Target: Molybdenum cofactor guanylyltransferase, from Gammaproteobacteria bacterium: MKPTEITGLILAGGRGTRIGGRDKGLVNLHGVPLVSHVADRIRPHVEGLLVSCNRNETSYAKLGFDTVIDHTADFAGPLAGIDASVERVHTPCVFCCPCDMPFIPDDVVPRLHAALTPGRDVVYVHDGERAQPLVCLIRTRAIRSIRPYLDGGGRSVLGWMDDIAAAELRWQNAAGNDGPFVNLNRPEDFMP

Binder, starting design: NYEAVSYEEFVELAHEEGLSYSEEQYRDMYELYLALAAGGISVEELRESIRKVKERKERAARQ

The predicted pose of the binder on its target:
Amino acid sequence: MKPTEITGLILAGGRGTRIGGRDKGLVNLHGVPLVSHVADRIRPHVEGLLVSCNRNETSYAKLGFDTVIDHTADFAGPLAGIDASVERVHTPCVFCCPCDMPFIPDDVVPRLHAALTPGRDVVYVHDGERAQPLVCLIRTRAIRSIRPYLDGGGRSVLGWMDDIAAAELRWQNAAGNDGPFVNLNRPEDFMP
Amino acid sequence: NYEAVSYEEFVELAHEEGLSYSEEQYRDMYELYLALAAGGISVEELRESIRKVKERKERAARQ
Repeated sequence: MKPTEITGLILAGGRGTRIGGRDKGLVNLHGVPLVSHVADRIRPHVEGLLVSCNRNETSYAKLGFDTVIDHTADFAGPLAGIDASVERVHTPCVFCCPCDMPFIPDDVVPRLHAALTPGRDVVYVHDGERAQPLVCLIRTRAIRSIRPYLDGGGRSVLGWMDDIAAAELRWQNAAGNDGPFVNLNRPEDFMP
Repeated sequence: NYEAVSYEEFVELAHEEGLSYSEEQYRDMYELYLALAAGGISVEELRESIRKVKERKERAARQ
């Protein structure tokens, strides 16, 4: 056990996290909010959890989450949510993931941690077909480079990772609609 | 305005497009569909998604 090395950050803000005007993280699956499904899977491997959101802070707080709000009042990108967390993180690493991956592997955090060798700033998941850069473990010191990247006009997560020492961890047989990294957006996402 | 088909209608829509799943698969998919319907996807969006699944499976069978 070394949960004191990692803070978990669940990304619940931005356009890709809404369904019909609702935060996707607050939609229930089997009577449990999506954010809680994700949190339950990663909590054993982290010292603490933060939820990055731009509205509905009270709803996440009622579920027992500590929240971080994007200071720009702009939820256009996940890097803004990660950047907003930096002052709340006191561990050497941050694990990030979206709120809408209820089947995220139970071992994703320890596997990323083992792959974050000296000299690397971030390790992110590749599911076998595509990069999943929002499922990543970041050295906290590297988060401080996000603000200059955004200020320079950058927005993409992979674009930011090109500026730092990034590595990819590939999952076997994890791609597709029945894979563990599926986001819940539309019915075809979960119909094999 | 929130609207969802019944479980039986969900199964019928899949069968209309030639899709077939186990009972356990149908039950799990229906609960996920209900979550999306509560978030505002329409019945017509569900039909479109089912057609996309059929098309995807047909493409995969040709490869």

The structures and outcomes here are all computed, not measured: each effect comes from comparing how well a structure prediction model rates the interfaces.

## Variant 1: E31D

Glu31 sits on helix 2 of the binder. What happens when E31D shortens this acidic side chain while keeping its negative charge?

Result: Predicted binding is unchanged, and the best design so far stays as it was. Before the change, Glu31 hydrogen-bonds to the target's His30 and lies against it. Asp31 has no steady contact with the target. The shorter side chain probably falls short of His30, and the prediction suggests that this contact matters little to the interface as a whole.

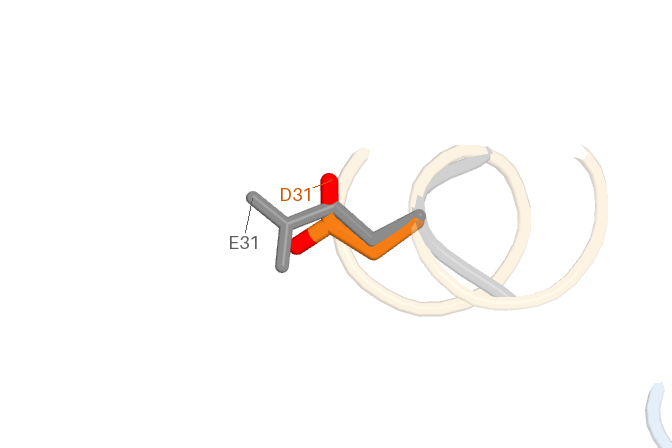
Close-up of E31D, with the old binder laid onto the new pose; the old side chain is gray, the new one orange, and no target residue is close enough to be drawn. Only one of the repeated predictions is pictured each time, with dashes for its possible hydrogen bonds; only those that persist from model to model count as bonds in the text.

## Variant 2: L32W + L36I + K57L

Two of these changes are on helix 2 and one is near the end of helix 3. Does the binder gain from a large aromatic ring at 32, a branched side chain at 36 and an uncharged one at 57?

Result: Predicted binding is improved, and all three changes are carried forward. The binder also shifts on the target. Leu32 lies against target residues Leu29, Phe103, Leu184 and Phe190. Trp32 keeps Leu184 and Phe190, adds Lys24, Val27, Leu34, Asn185 and Pro187, and hydrogen-bonds through its side chain to the backbone of Arg186. Ile36 keeps Asn185, Arg186 and Pro187, gains Lys24, and loses Leu184 and Phe190.

There are costs too. Lys57 gives up a hydrogen bond to the backbone of Pro192, which Leu57 only grazes, and the binder's Glu45 loses its salt bridge with Arg186. Glu31 moves from His30 to Arg22. The broad surface of tryptophan may help, but the three changes came together, so none can be credited alone.

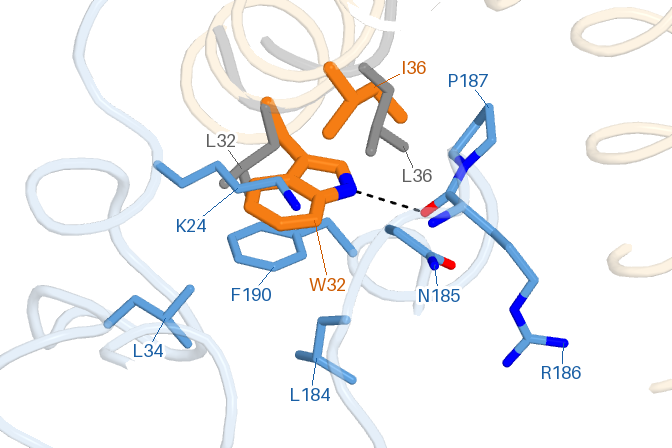
Close-up of L32W and L36I, with the old binder laid onto the new pose, near target residues Lys24, Leu34, Leu184, Asn185, Arg186, Pro187 and Phe190.

## Variant 3: E31L

Position 31 on helix 2 now has a somewhat different setting. Does it still need an acid, or will E31L, which swaps the charge for a greasy side chain, do as well?

Result: Predicted binding is unchanged, so Glu31 stays. In the best design so far, Glu31 lies against the target's Arg22 and Val27; Leu31 keeps only Arg22. Since losing the charge costs nothing in the prediction, any attraction between Glu31 and Arg22 is probably weak here.

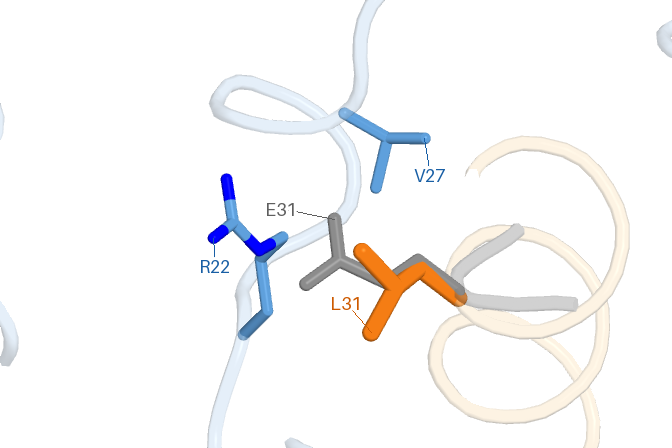
Close-up of E31L with target residues Arg22 and Val27.

## Variant 4: R56L

Arg56 is on helix 3, towards the binder's C-terminal end. Can its long, charged side chain be replaced by the shorter, purely hydrophobic one of leucine?

Result: Predicted binding is greatly reduced, and the change is dropped. Arg56 uses its side chain to hydrogen-bond to the backbone of the target's Met191. With Leu56, the model can no longer place the binder with confidence, so the new contacts cannot be read. A leucine side chain cannot form hydrogen bonds, and losing this one is a likely reason for the fall. Because R56L is the only change, the effect belongs to this position.

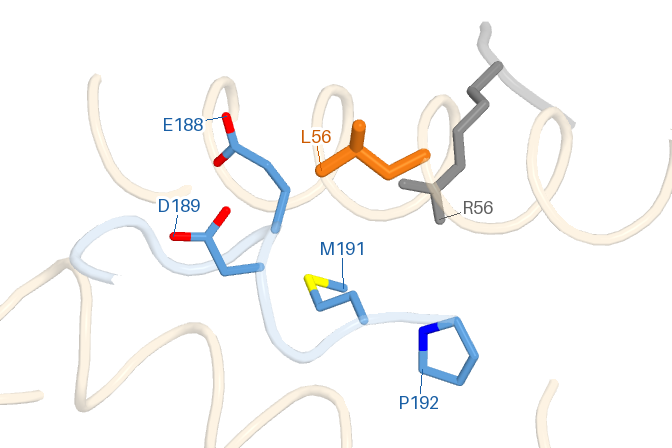
Close-up of R56L, with the variant laid onto the earlier design's pose, near target residues Glu188, Asp189, Met191 and Pro192.

## Variant 5: A14F

Ala14 lies on helix 1. Would a large aromatic side chain here give that helix a useful hold on the target?

Result: Predicted binding is unchanged, and Ala14 stays for now. Ala14 has no steady contact with the target, whereas Phe14 reaches Met191 and rests against it. Meanwhile the binder's Glu31 loses Arg22 and Ala35 loses Lys24. The new hydrophobic contact may be offset by these small losses.

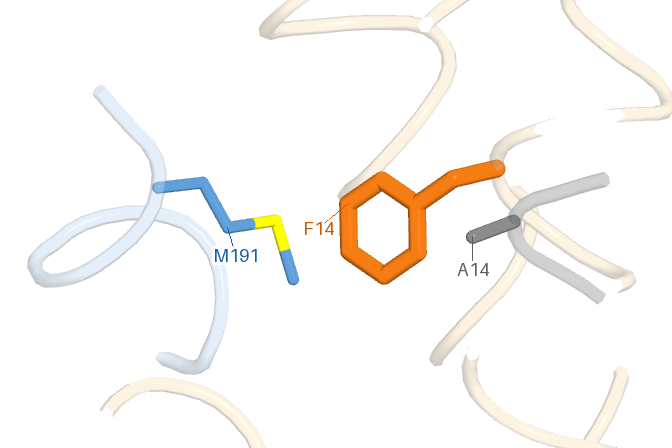
Close-up of A14F with target residue Met191.

## Variant 6: Y21F + M29L + K52R

These are three conservative changes: one in the loop before helix 2, one on helix 2 and one on helix 3. Is a close chemical relative good enough at each position?

Result: Predicted binding is greatly reduced, and none of the changes is kept. Tyr21 hydrogen-bonds through its side chain to the backbone of Pro192 and also lies against that residue. Met29 sits on Met191, and Lys52 has only slight contact with Glu188. The variant has no reliably modelled pose, so its own contacts are unknown. Phenylalanine lacks tyrosine's hydroxyl group and cannot replace its hydrogen bond, which may contribute, but the three changes are not separated.

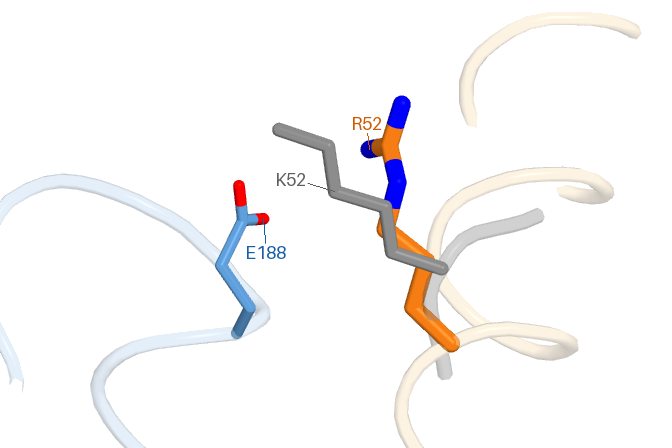
Close-up of K52R with target residue Glu188.

## Variant 7: L34H + L46F + S49Y

Leu34 is on helix 2, while Leu46 and Ser49 are on helix 3. Can the binder take a polar ring at 34 and bulkier aromatic side chains at 46 and 49?

Result: Predicted binding is greatly reduced, and the best design so far is unaltered. Leu34 lies against the target's Ile19 and Leu46 against Pro187. Ser49 touches Pro187 and hydrogen-bonds to Glu188. No trustworthy placement emerges for the variant. The added bulk on helix 3 may not fit so close to the target, though the share of each change is unknown.

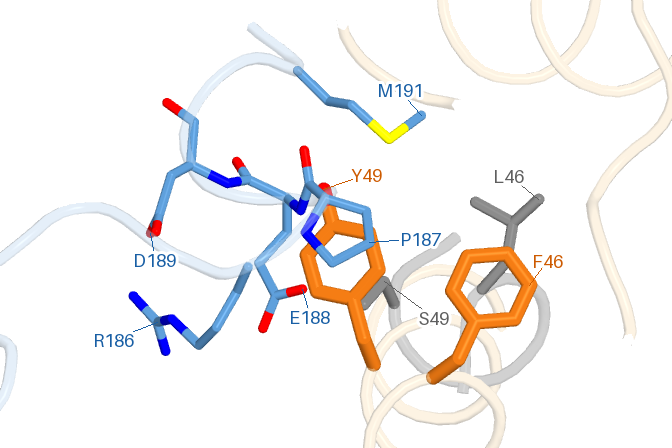
Close-up of S49Y and L46F, with the variant laid onto the earlier design's pose, near target residues Arg186, Pro187, Glu188, Asp189 and Met191.

## Variant 8: W32A

Trp32 is the large side chain brought onto helix 2 by an earlier variant. What if W32A cuts it back to a single methyl group?

Result: Predicted binding is greatly improved, and Ala32 joins the best design so far. This is surprising from the contacts at 32 alone. Trp32 touches Lys24, Val27, Leu34, Leu184, Asn185, Pro187 and Phe190 and hydrogen-bonds to the backbone of Arg186; Ala32 keeps only Val27 and Phe190. Nearby, however, the binder's Asp28 gains a hydrogen bond to the target's Asn28, and Ile36 gains Phe190, while Glu31 loses Arg22. A smaller side chain may let its neighbors settle better. As a single change, W32A earns the gain itself.

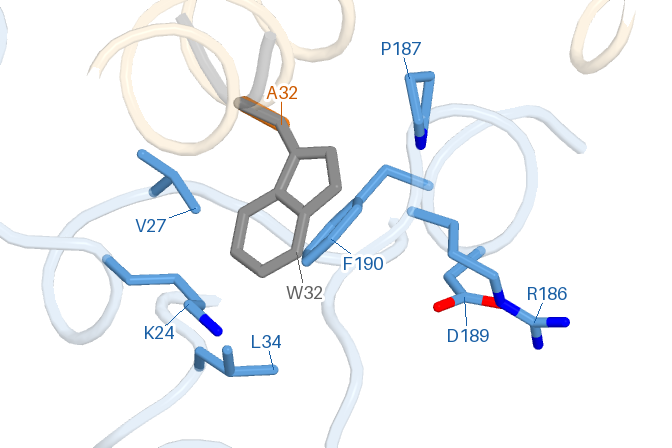
Close-up of W32A with target residues Lys24, Val27, Leu34, Arg186, Pro187, Asp189 and Phe190.

## Variant 9: Y2M + E31V + A32M

Tyr2 is in the loop at the binder's start; Glu31 and Ala32 are neighbors on helix 2. Do three hydrophobic side chains serve better here?

Result: Predicted binding is greatly reduced, and the changes are discarded. Tyr2 only brushes Ile19, and Glu31 has slight contact with Arg22 and Val27. Ala32 sits against Val27 and Phe190. The variant's pose is too uncertain to read. Methionine's extra length at 32 may crowd the site, but this is not shown separately.

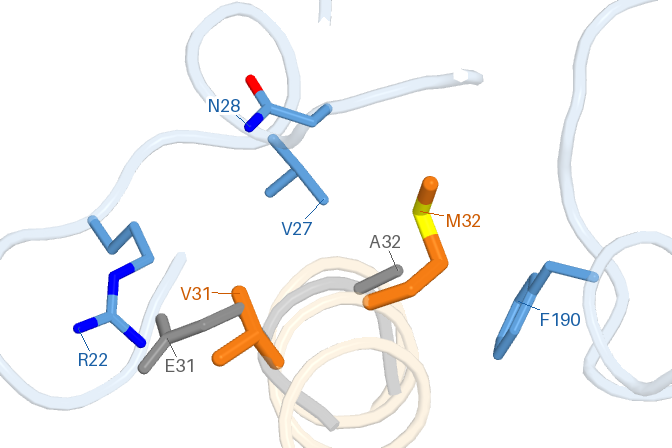
Close-up of A32M and E31V with target residues Arg22, Val27, Asn28 and Phe190.

## Variant 10: Y2E + D28E + L57K

Here the first loop receives an acid, Asp28 on helix 2 becomes one carbon longer, and position 57 on helix 3 regains its original lysine. Does more charge help?

Result: Predicted binding is reduced, and the best design so far remains in place. Asp28 hydrogen-bonds to the target's Asn28. Glu28 instead hydrogen-bonds to the backbone of Leu29, His30 and Gly31 and lies against Asn28, Leu29 and His30. Glu31 gains a salt bridge with Arg22. Against this, Tyr2's light touch on Ile19 disappears and Ala32 loses Val27, while position 57 still only grazes Pro192. The contacts do not explain why the result is worse.

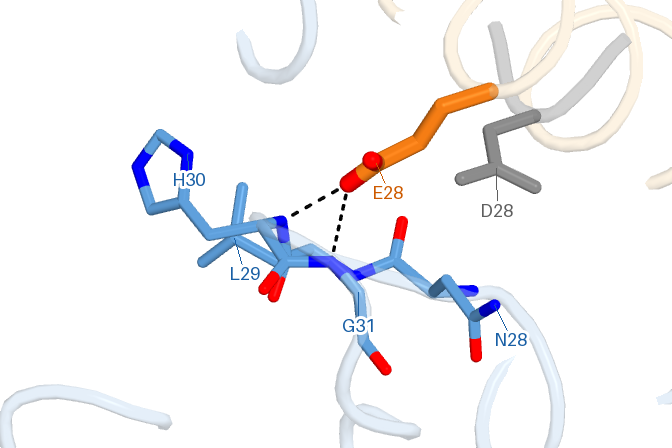
Close-up of D28E with target residues Asn28, Leu29, His30 and Gly31.

## Variant 11: Y2W + M29Q + I36Y

The first loop gets a larger ring, while helix 2 gets a polar side chain at 29 and an aromatic one at 36. Will the interface accept them?

Result: Predicted binding is greatly reduced, and nothing is carried forward. Met29 lies against Met191 and Pro192, and Ile36 against Asn185, Arg186, Pro187 and Phe190; Tyr2 has only a faint contact with Ile19. The model gives no dependable pose for the variant. Polar glutamine may suit the hydrophobic surface beside Met29 poorly, but the changes cannot be told apart.

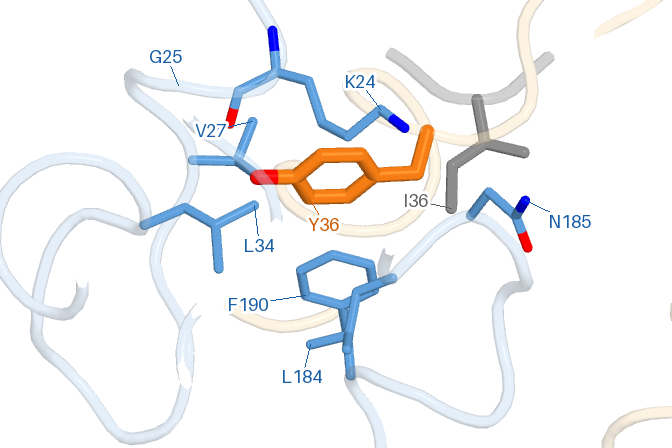
Close-up of I36Y, with the variant laid onto the earlier design's pose, near target residues Lys24, Gly25, Val27, Leu34, Leu184, Asn185 and Phe190.

## Variant 12: G18S + A32L + I36L

Gly18 is in the loop after helix 1. The other two changes restore the starting design's leucines on helix 2. Do they work in the present setting?

Result: Predicted binding is greatly reduced, so Gly18, Ala32 and Ile36 stay. Position 18 has no steady target contact before or after. Leu32 adds Leu29 to Val27 and Phe190, and Leu36 adds Ile19 to the contacts of Ile36. Yet the binder shifts, and Asp28 loses both its hydrogen bond to and its contact with Asn28. The larger side chain at 32 may push the helix out of place, though the three changes are not separated.

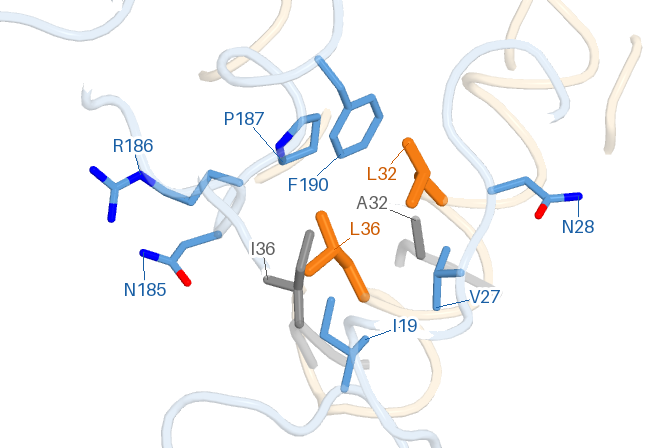
Close-up of I36L and A32L with target residues Ile19, Val27, Asn28, Asn185, Arg186, Pro187 and Phe190.

## Variant 13: Y21N + A35W + A38E

Tyr21 precedes helix 2, Ala35 is on that helix, and Ala38 is in the loop after it. Can the binder trade one aromatic side chain for another and add an acid?

Result: Predicted binding is greatly reduced, and the changes are not kept. Tyr21's hydrogen bond to the backbone of Pro192 is lost, and Asn21 hardly reaches that residue. Trp35 exchanges Lys24 for Val27. Ala38's backbone hydrogen bond to Arg18 goes, while Glu38 lies against Thr17. Phe10 gains Met191, and Val53 and Arg56 gain Pro192, without rescuing the prediction. Asparagine's smaller side chain may be too short to replace tyrosine, but the blame cannot be divided.

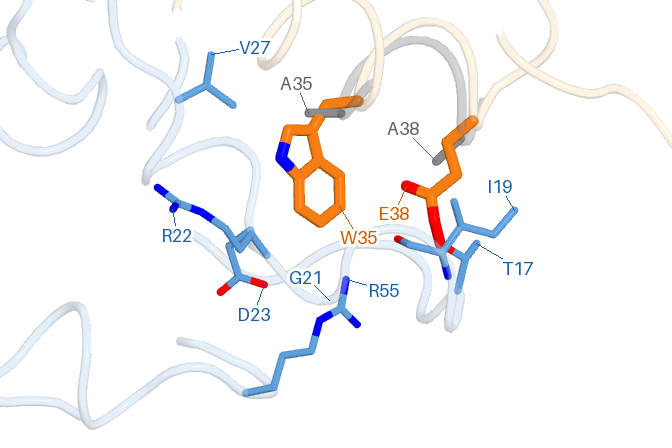
Close-up of A35W and A38E with target residues Thr17, Ile19, Gly21, Arg22, Asp23, Val27 and Arg55.

## Variant 14: Y2R + L46Q + L57E

This variant puts a positive charge in the first loop, and a polar and a negative side chain on helix 3. Does the interface tolerate them?

Result: Predicted binding is greatly reduced, and the best design so far holds. Leu46 lies against Pro187, while Tyr2 and Leu57 have only slight contact with Ile19 and Pro192. The variant cannot be placed confidently. Glutamine is a poorer hydrophobic partner for Pro187 than leucine, which may matter, but the other changes may contribute.

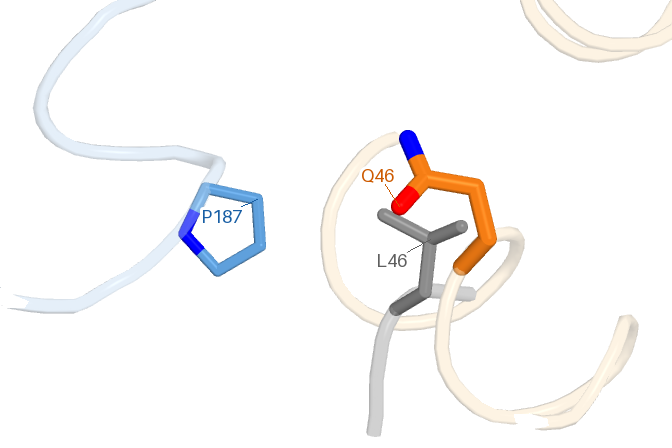
Close-up of L46Q with target residue Pro187.

## Variant 15: A14F

This helix 1 change was tried before Ala32 arrived. Does A14F behave differently in the new setting?

Result: Predicted binding is again unchanged, and Ala14 stays. Phe14 once more rests against Met191, and Glu31 gains a salt bridge with Arg22, but Ala32 loses Val27. The added hydrophobic contact appears to be tolerated rather than needed.

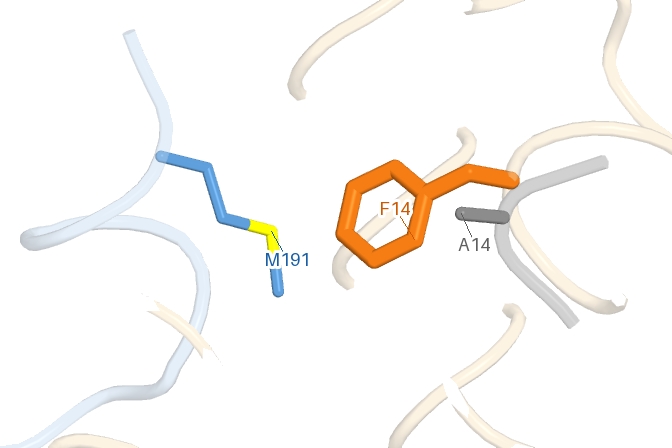
Close-up of A14F with target residue Met191.

## Variant 16: A14F + A37G + L57K

What if Phe14 is combined with a glycine in the loop after helix 2 and the original lysine at 57 on helix 3?

Result: Predicted binding is improved, and all three changes are carried forward. Phe14 lies against Met191. Gly37 gives up Ala37's faint contact with Ile19, Lys57 touches Pro192 as lightly as Leu57 does, and Ala32 loses Val27. A14F alone leaves the prediction unchanged in this same background, so the gain seems to need A37G, L57K or the combination. The contacts do not show which.

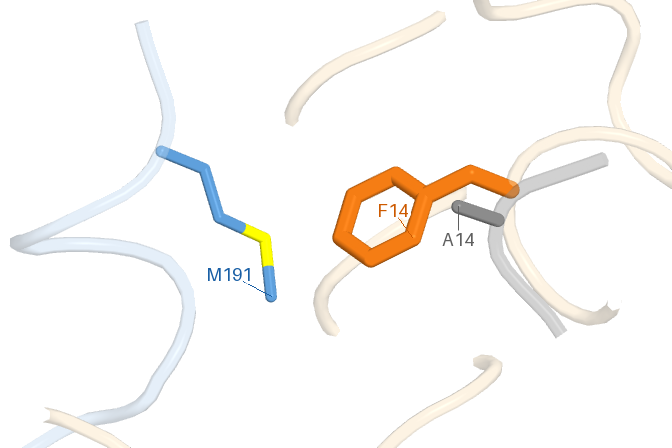
Close-up of A14F with target residue Met191.

## Variant 17: Q25M + L34V + I36M

All three positions are on helix 2. Can it take a hydrophobic side chain at 25, a smaller one at 34 and a more flexible one at 36?

Result: Predicted binding is greatly reduced, and the changes are rejected. Ile36 touches Lys24, Asn185, Arg186, Pro187 and Phe190; Met36 loses Lys24 and Asn185. Gln25 loses a slight contact with Pro192, and position 34 shifts its light touch from Ile19 to Gly21. Flexible methionine may hold this spot less firmly than isoleucine, but the changes were made together.

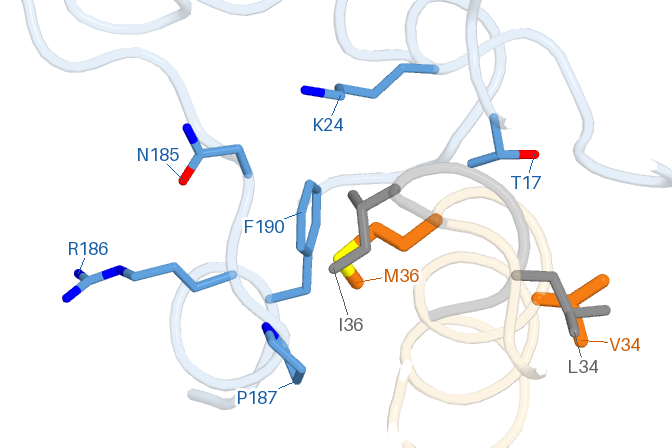
Close-up of I36M and L34V with target residues Thr17, Lys24, Asn185, Arg186, Pro187 and Phe190.

## The overall best

The overall best is the variant with A14F + A37G + L57K. Relative to the starting design it carries A14F, L32A, L36I and A37G; position 57 is lysine again. Its predicted binding is greatly improved over the start.

Overall best design: NYEAVSYEEFVELFHEEGLSYSEEQYRDMYEAYLAIGAGGISVEELRESIRKVKERKERAARQ

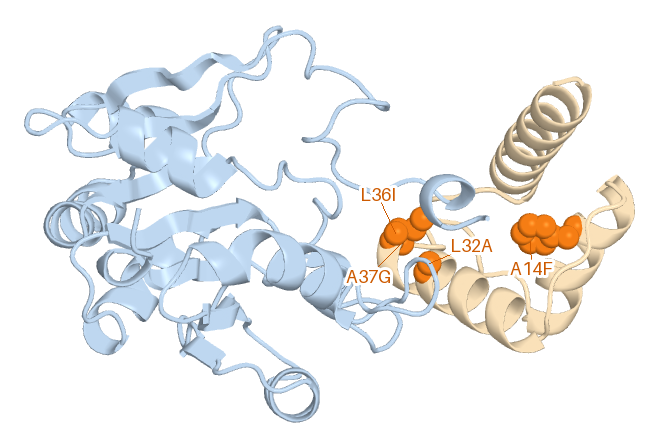
The whole complex, with the target in pale blue, the binder in pale orange, and the side chains that differ from the starting design as orange spheres.

## What this target wants from a binder

The predictions favor a hydrophobic face against the target's Pro187, Phe190, Met191 and Pro192, held at its edges by a few polar contacts. The clearest requirement is Arg56: its side chain hydrogen-bonds to the backbone of Met191, and replacing it with leucine alone is very costly. Position 32 favors a small side chain. Alanine greatly outranks tryptophan there, and variants with leucine or methionine in its place fare badly, though always alongside other changes.

At 36, isoleucine is the best-supported choice, with contacts from Lys24 to Phe190. Tyr21, Met29, Leu46 and Ser49 are also worth keeping: every variant that alters them does much worse, but always in company. Tyrosine at 21 offers both a ring and a hydrogen bond, 29 and 46 call for hydrophobic side chains, and 49 for a small polar one.

Other positions are more forgiving. Glu31 can become aspartate or leucine without loss, and Phe14 adds contact with Met191 but no gain by itself. The benefit of Gly37 with Lys57 is real in the prediction but unassigned. What to avoid is bulk at 32, the loss of Arg56's hydrogen bond, and the assumption that more contacts mean better predicted binding: Trp32 touches far more of the target than Ala32, yet ranks well below it.